Point mutations in a minibinder against a DnaB-like helicase N-terminal domain

The target is the DnaB-like helicase N-terminal domain protein from Orientia tsutsugamushi.

Target sequence: MEKDLAKIAPSNIQAEQMILGAILINNRTLYNINEFLLPEHFYEPLHGKIYKSINLIISKGISATVISLKNMLGNEPHLRK

Starting binder sequence: GFQKATLYIAYKSKEEAEREKRELEKRARKAEERKPNPDVKIRVDGIEYDEENRLYRVVTNIWLNIDNQ

In silico complex, binder last:
Amino acid sequence: MEKDLAKIAPSNIQAEQMILGAILINNRTLYNINEFLLPEHFYEPLHGKIYKSINLIISKGISATVISLKNMLGNEPHLRK
Amino acid sequence: GFQKATLYIAYKSKEEAEREKRELEKRARKAEERKPNPDVKIRVDGIEYDEENRLYRVVTNIWLNIDNQ
Repeated sequence: MEKDLAKIAPSNIQAEQMILGAILINNRTLYNINEFLLPEHFYEPLHGKIYKSINLIISKGISATVISLKNMLGNEPHLRK
Repeated sequence: GFQKATLYIAYKSKEEAEREKRELEKRARKAEERKPNPDVKIRVDGIEYDEENRLYRVVTNIWLNIDNQ
């Protein structure tokens, strides 16, 4: 599990961060990504959880921001972007 | 400017990877047809075998135009 997978995991993690960051910068990005990407496609489970939370916030008609995301996740702040 | 995010989605069997690749290709097509967005491009670029981990990885590429960089 922690053997030679490190080379792939860092690449996926950076890509996942970029996708989530882009959505937080412009929430319209989610509408296109949402048709394609599922939470279980994220290598980092926390990123999948964040993705679900973003979807929920936007489904309520609220802007997904670092602040609204933190409120949704309670006191689990993450260095987003 | 456009930034490229490459996601590898790994599956244990080739059969599962091929099935999931076809599903992802369908989703990418629907995303483009239903909600065209010049700031987002999605392409599924095949399957790679990761010999060390014995996993089949569907290669997905997502381009995102991020103007606030």

All structures described here are computed models, and every effect on binding is a prediction drawn from them, not a measurement.

Round 1 introduces E52L into the starting binder, which serves as the template until a better-scoring design replaces it. E52 lies in a binder loop and has no stable contact with the target. The mutant scores about level with the template and is not kept. L52 also makes no lasting contact, which probably explains the indifference, although elsewhere binder K30 comes to rest against target E35.

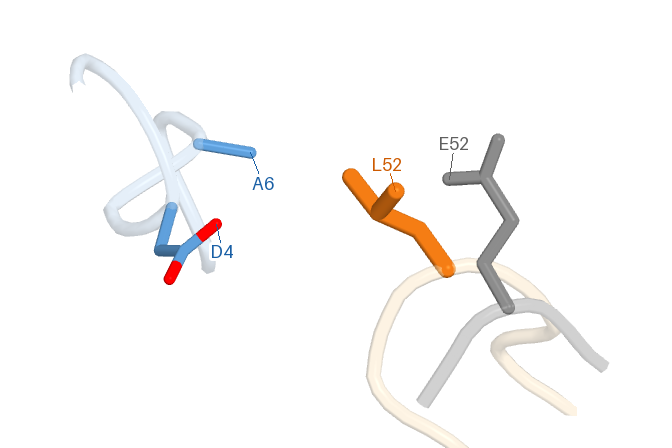
Close-up of E52L, with the old side chain in gray, the new one in orange, and target residues D4 and A6 in blue. Only one of the repeated predictions is pictured each time, with dashes for its possible hydrogen bonds; the text follows the consensus of the predictions, so the two can differ.

Round 2 tests I9R in the binder's first strand, where the isoleucine lies against target H41. The mutation is predicted to weaken binding and is set aside. R9 still touches H41 and adds a hydrogen bond to its backbone, and binder Y8 gains contact with target N12. However, binder R27 loses target L38 and binder V44 loses target F36. The new hydrogen bond may not repay the disturbed packing and the cost of bringing a charge into the interface.

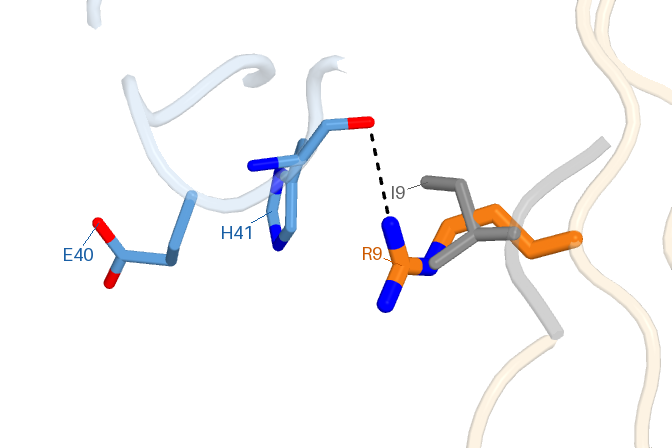
I9R shown with target residues E40 and H41.

Round 3 returns to the binder's E52, which has no steady partner on the target, with E52I. Predicted binding is essentially unchanged, and the template stands. Like leucine, isoleucine fails to engage the target, suggesting that this loop position has no nonpolar surface within easy reach.

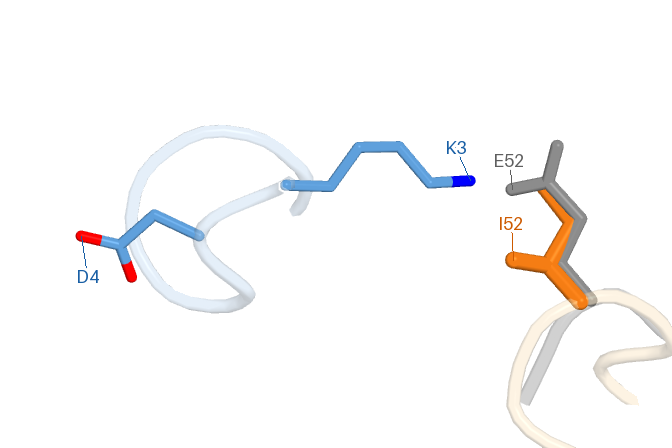
E52I shown with target residues K3 and D4.

Round 4 makes I66F in the loop that follows the binder's third strand, where I66 touches target A22. The mutation is predicted to improve binding and becomes part of the template. F66 keeps A22 and also reaches target M18 and I25, while binder Q69 settles against I25. These target residues lie on successive turns of one helix, and the larger aromatic ring probably covers their nonpolar stripe more fully than isoleucine can.

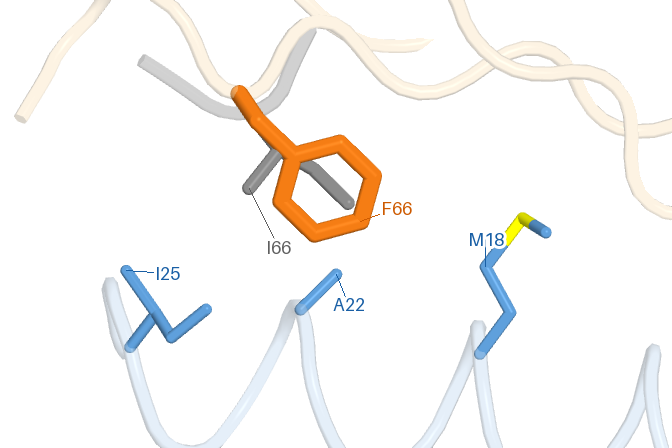
I66F shown with target residues M18, A22 and I25.

Round 5 examines R27Q in the binder's helix. R27 hydrogen-bonds to the backbone of target E35 and lies against target F36 and L38. The mutant scores far below the template and is discarded. Its model gives no reliable placement on the target, so the contacts of Q27 cannot be described. A plausible reading is that the shorter, neutral glutamine cannot match arginine's ability to stretch across nonpolar side chains while donating a hydrogen bond to a backbone carbonyl.

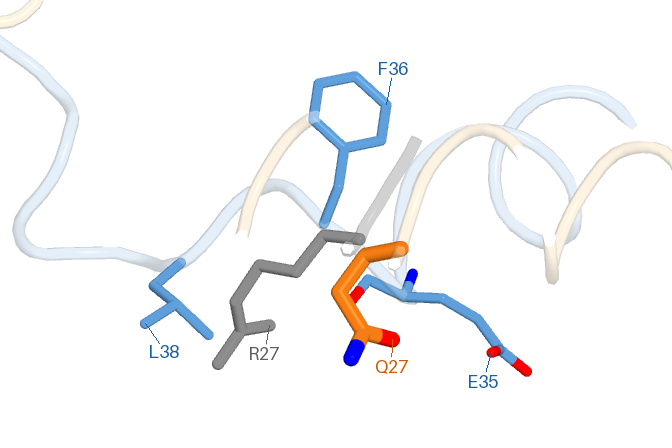
R27Q shown with target residues E35, F36 and L38.

Round 6 places L64N in the binder's third strand, where leucine nestles against target M18, I19 and A22. This is predicted to impair binding severely, and leucine stays. N64 retains only A22. Binder N37 gains a hydrogen bond to target N32, but the backbone hydrogen bond between binder A31 and N32 disappears, and binder Q3 and V40 lose target M18 and I33, respectively. A polar amide probably suits this hydrophobic patch poorly, since it must shed water and gains little in return.

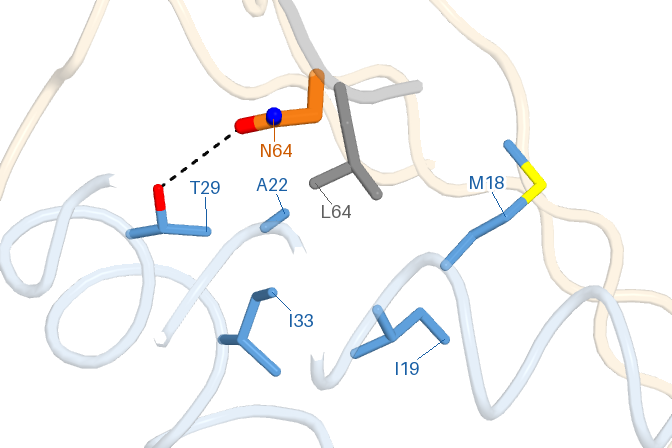
L64N shown with target residues M18, I19, A22, T29 and I33.

Round 7 tests Y8V in the binder's first strand. Y8 forms a backbone hydrogen bond with target N12 and also leans on that residue. The mutant scores below the template and is dropped. V8 preserves the hydrogen bond but not the packing, and binder Q69 parts from target I25. The tyrosine side chain therefore seems to contribute something beyond the backbone interaction, perhaps by covering surface that valine is too short to reach.

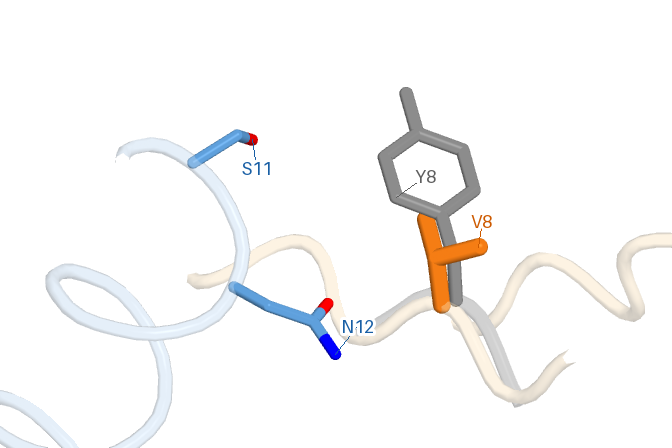
Y8V shown with target residues S11 and N12.

Round 8 introduces I42F in the binder's second strand, at a residue that touches target F36. Predicted binding hardly moves, so the template keeps isoleucine. F42 contacts both N32 and F36 of the target. Binder L24 gains target H41, and binder K35 gains packing with N32 and a hydrogen bond to the backbone of target Y31. These additions may be offset by losses, as binder A31 gives up its backbone hydrogen bond to N32 and binder Q69 leaves target I25.

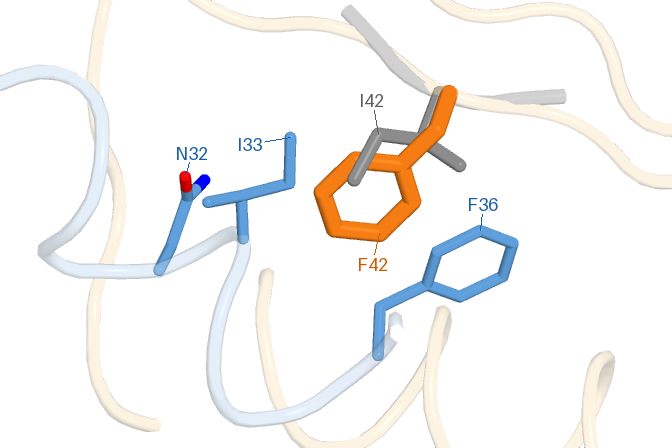
I42F shown with target residues N32, I33 and F36.

Round 9 shortens the binder's loop glutamate with E52D. In the model of the current template, E52 forms a salt bridge with target K7. The mutant scores on a par with the template and is not adopted. D52 has no persistent target contact, and binder Q69 again loses target I25. Together with the leucine and isoleucine results, this suggests that position 52 matters little, as is often the case for exposed salt bridges.

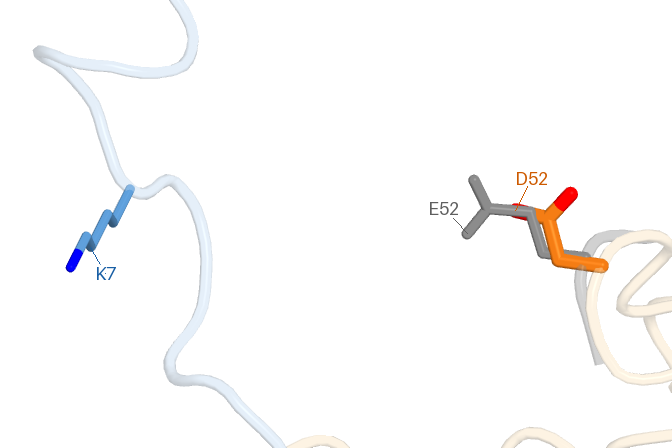
E52D shown with target residue K7.

Round 10 makes V40I in the binder's second strand, where valine sits against target T29, N32 and I33. No clear change in binding is predicted, and valine is retained. I40 touches T29 and N32, while I33 is picked up by binder I62. Target N32 gains a hydrogen bond with binder N37 and loses the one with binder A31. The extra carbon appears to redistribute contacts without improving the overall fit.

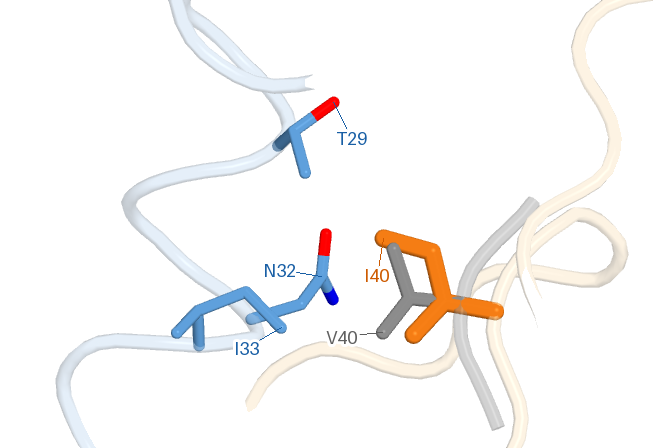
V40I shown with target residues T29, N32 and I33.

Round 11 tests L64D, again replacing the binder leucine that meets target M18, I19 and A22. The mutation is predicted to weaken binding and is not carried forward. D64 trades that packing for a hydrogen bond to target T29. Binder I62 gains target I33, but binder Q3, A31 and V40 lose the same contacts as with L64N. Both polar replacements thus point to a need for nonpolar bulk here. The bond to T29 may be why aspartate is penalized less than asparagine.

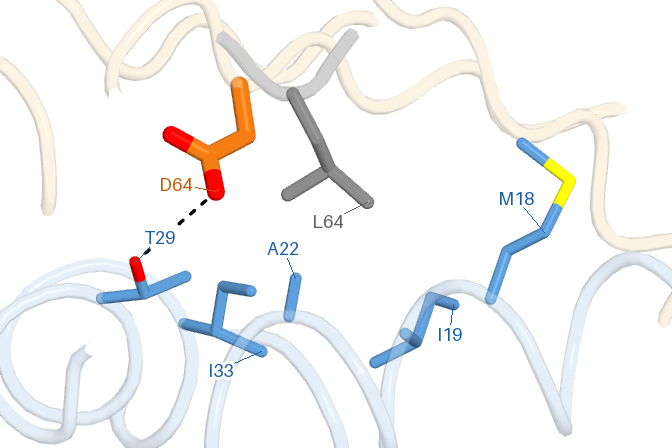
L64D shown with target residues M18, I19, A22, T29 and I33.

Round 12 puts A31Y into the binder's helix. A31 lies close against target N32 and E35 and shares a backbone hydrogen bond with N32. The mutant scores far below the template, which remains as it was. Y31 keeps only the packing with N32. Binder R27 loses its hydrogen bond to the E35 backbone, and binder K35 loses both its contact with the target's own Y31 and its backbone hydrogen bond to N32. The bulky ring probably prevents the close approach that these interactions require.

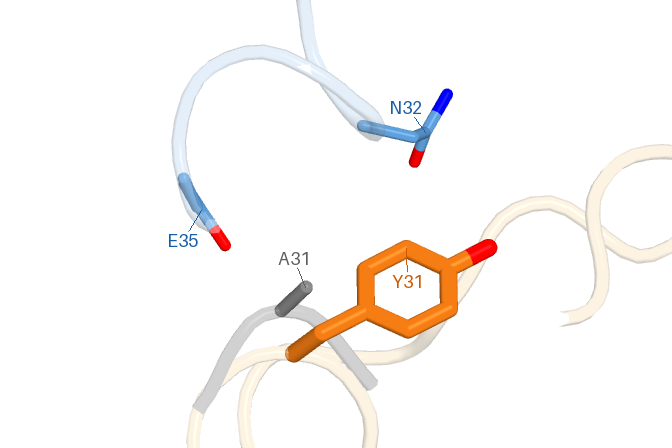
A31Y shown with target residues N32 and E35.

Round 13 examines T60A in the binder's third strand, where threonine abuts target F36. The mutation is predicted to strengthen binding and joins the template. A60 still touches F36 and nothing changes elsewhere, so the contacts do not explain the gain. One possibility is that a small side chain without a hydroxyl group accommodates the aromatic ring more comfortably.

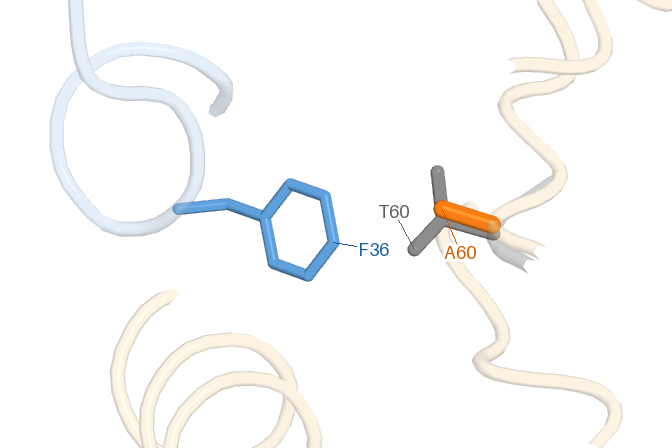
T60A shown with target residue F36.

Round 14 introduces L7H in the binder's first strand, where leucine rests on target I19 and L37. The change is predicted to impair binding and is rejected. H7 touches target E16 and I19 and hydrogen-bonds to the backbone of target H41, but no longer reaches L37. Binder Y8 exchanges its backbone hydrogen bond to target N12 for packing with target S11 and N12, target M18 passes from binder Q3 to A5, and binder I62 loses target F36. The polar ring may shift the strand into a less favorable position.

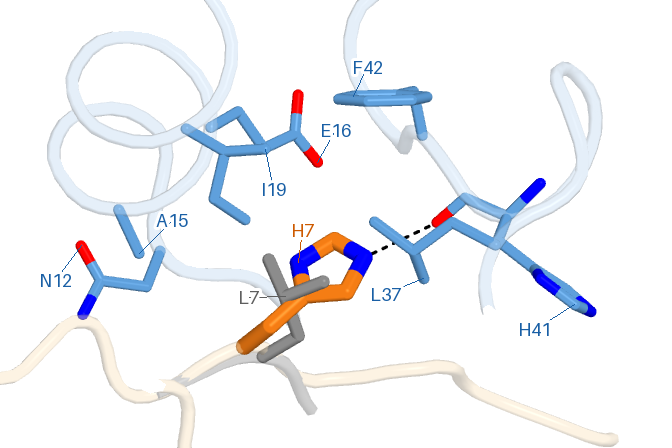
L7H shown with target residues including E16, I19, L37 and H41.

Round 15 makes N53T at a binder loop residue that only grazes target D4. The mutant scores about the same as the template and is left aside. T53 has no consistent contact with the target, so this position, like its neighbor 52, is probably too peripheral to have much influence.

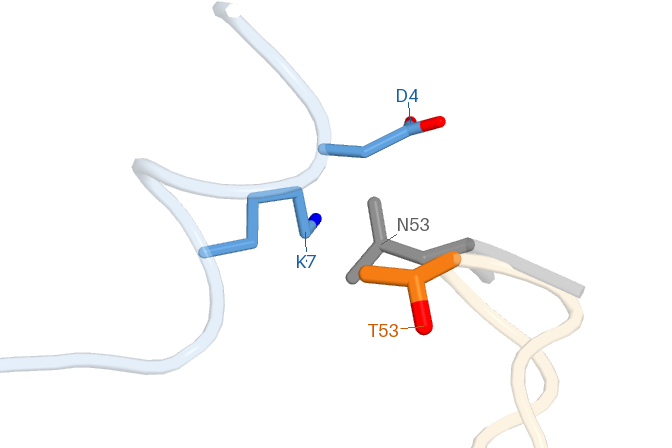
N53T shown with target residues D4 and K7.

Round 16 tests N37D in the loop after the binder's helix, where asparagine lies against target N32. The mutant scores above the template and replaces it. D37 keeps the same contact, and binder I62 gains target I33. The negative charge may interact favorably with nearby target R28, but no salt bridge is seen, and a subtle improvement in packing could equally be responsible.

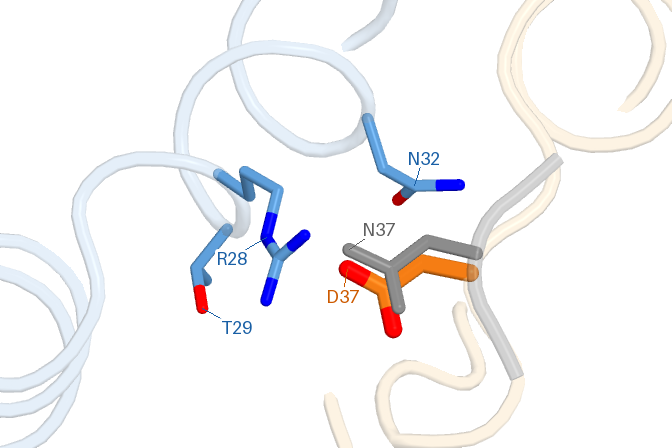
N37D shown with target residues R28, T29 and N32.

Round 17 introduces Y49W in the binder's second strand, at a tyrosine with no sustained target contact. The mutation is predicted to leave binding much as it was and is not kept. W49 does not engage the target either, so the larger ring presumably has nothing to cover.

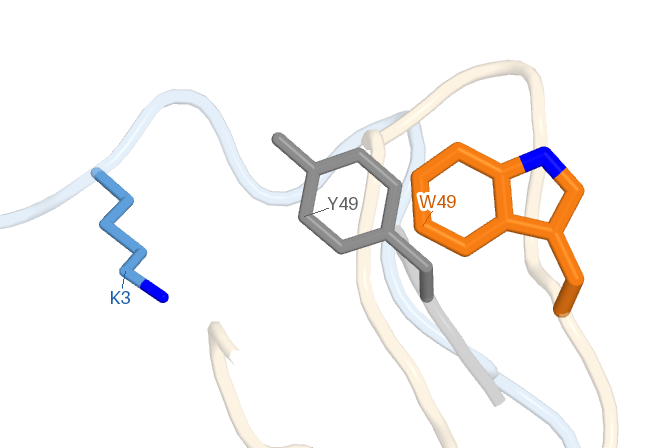
Y49W shown with target residue K3.

The best design overall carries I66F, T60A and N37D. It scores far above the starting binder, and its interface is predicted with confidence.

Final binder sequence: GFQKATLYIAYKSKEEAEREKRELEKRARKAEERKPDPDVKIRVDGIEYDEENRLYRVVANIWLNFDNQ

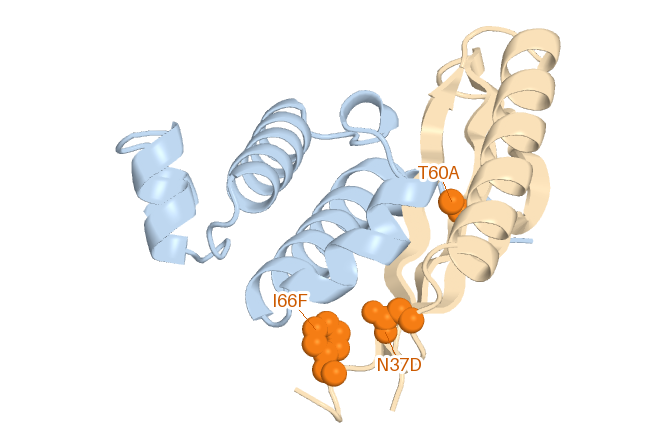
The whole final complex, with the target in pale blue, the binder in pale orange, and the side chains that differ from the start as orange spheres.

The predictions favor a binder that covers two neighboring nonpolar regions of this target. One is the helical face formed by target A15, M18, I19, A22 and I25, which is met chiefly by binder A5, L7, I62, L64 and F66. Here the models prefer leucine at 7 and 64 to the polar alternatives tried, and phenylalanine to isoleucine at 66. The other centers on target F36, surrounded by binder L24, R27, A28, I42, V44, A60 and I62. In this region alanine is preferred to threonine at 60, and a larger side chain at 42 or nearby 40 brings no predicted gain.

Around these regions, the models favor arginine at binder position 27 to reach the backbone of target E35 and F36, a small residue at 31, and aspartate at 37 beside target N32. Along the binder's first strand they favor keeping Y8 against target N12 and I9 against target H41. They argue against shortening binder R27 or Y8, crowding position 31, or giving up nonpolar packing for a new hydrogen bond at 7, 9 or 64. The substitutions tried at binder positions 49, 52 and 53 are tolerated but offer no predicted improvement in binding.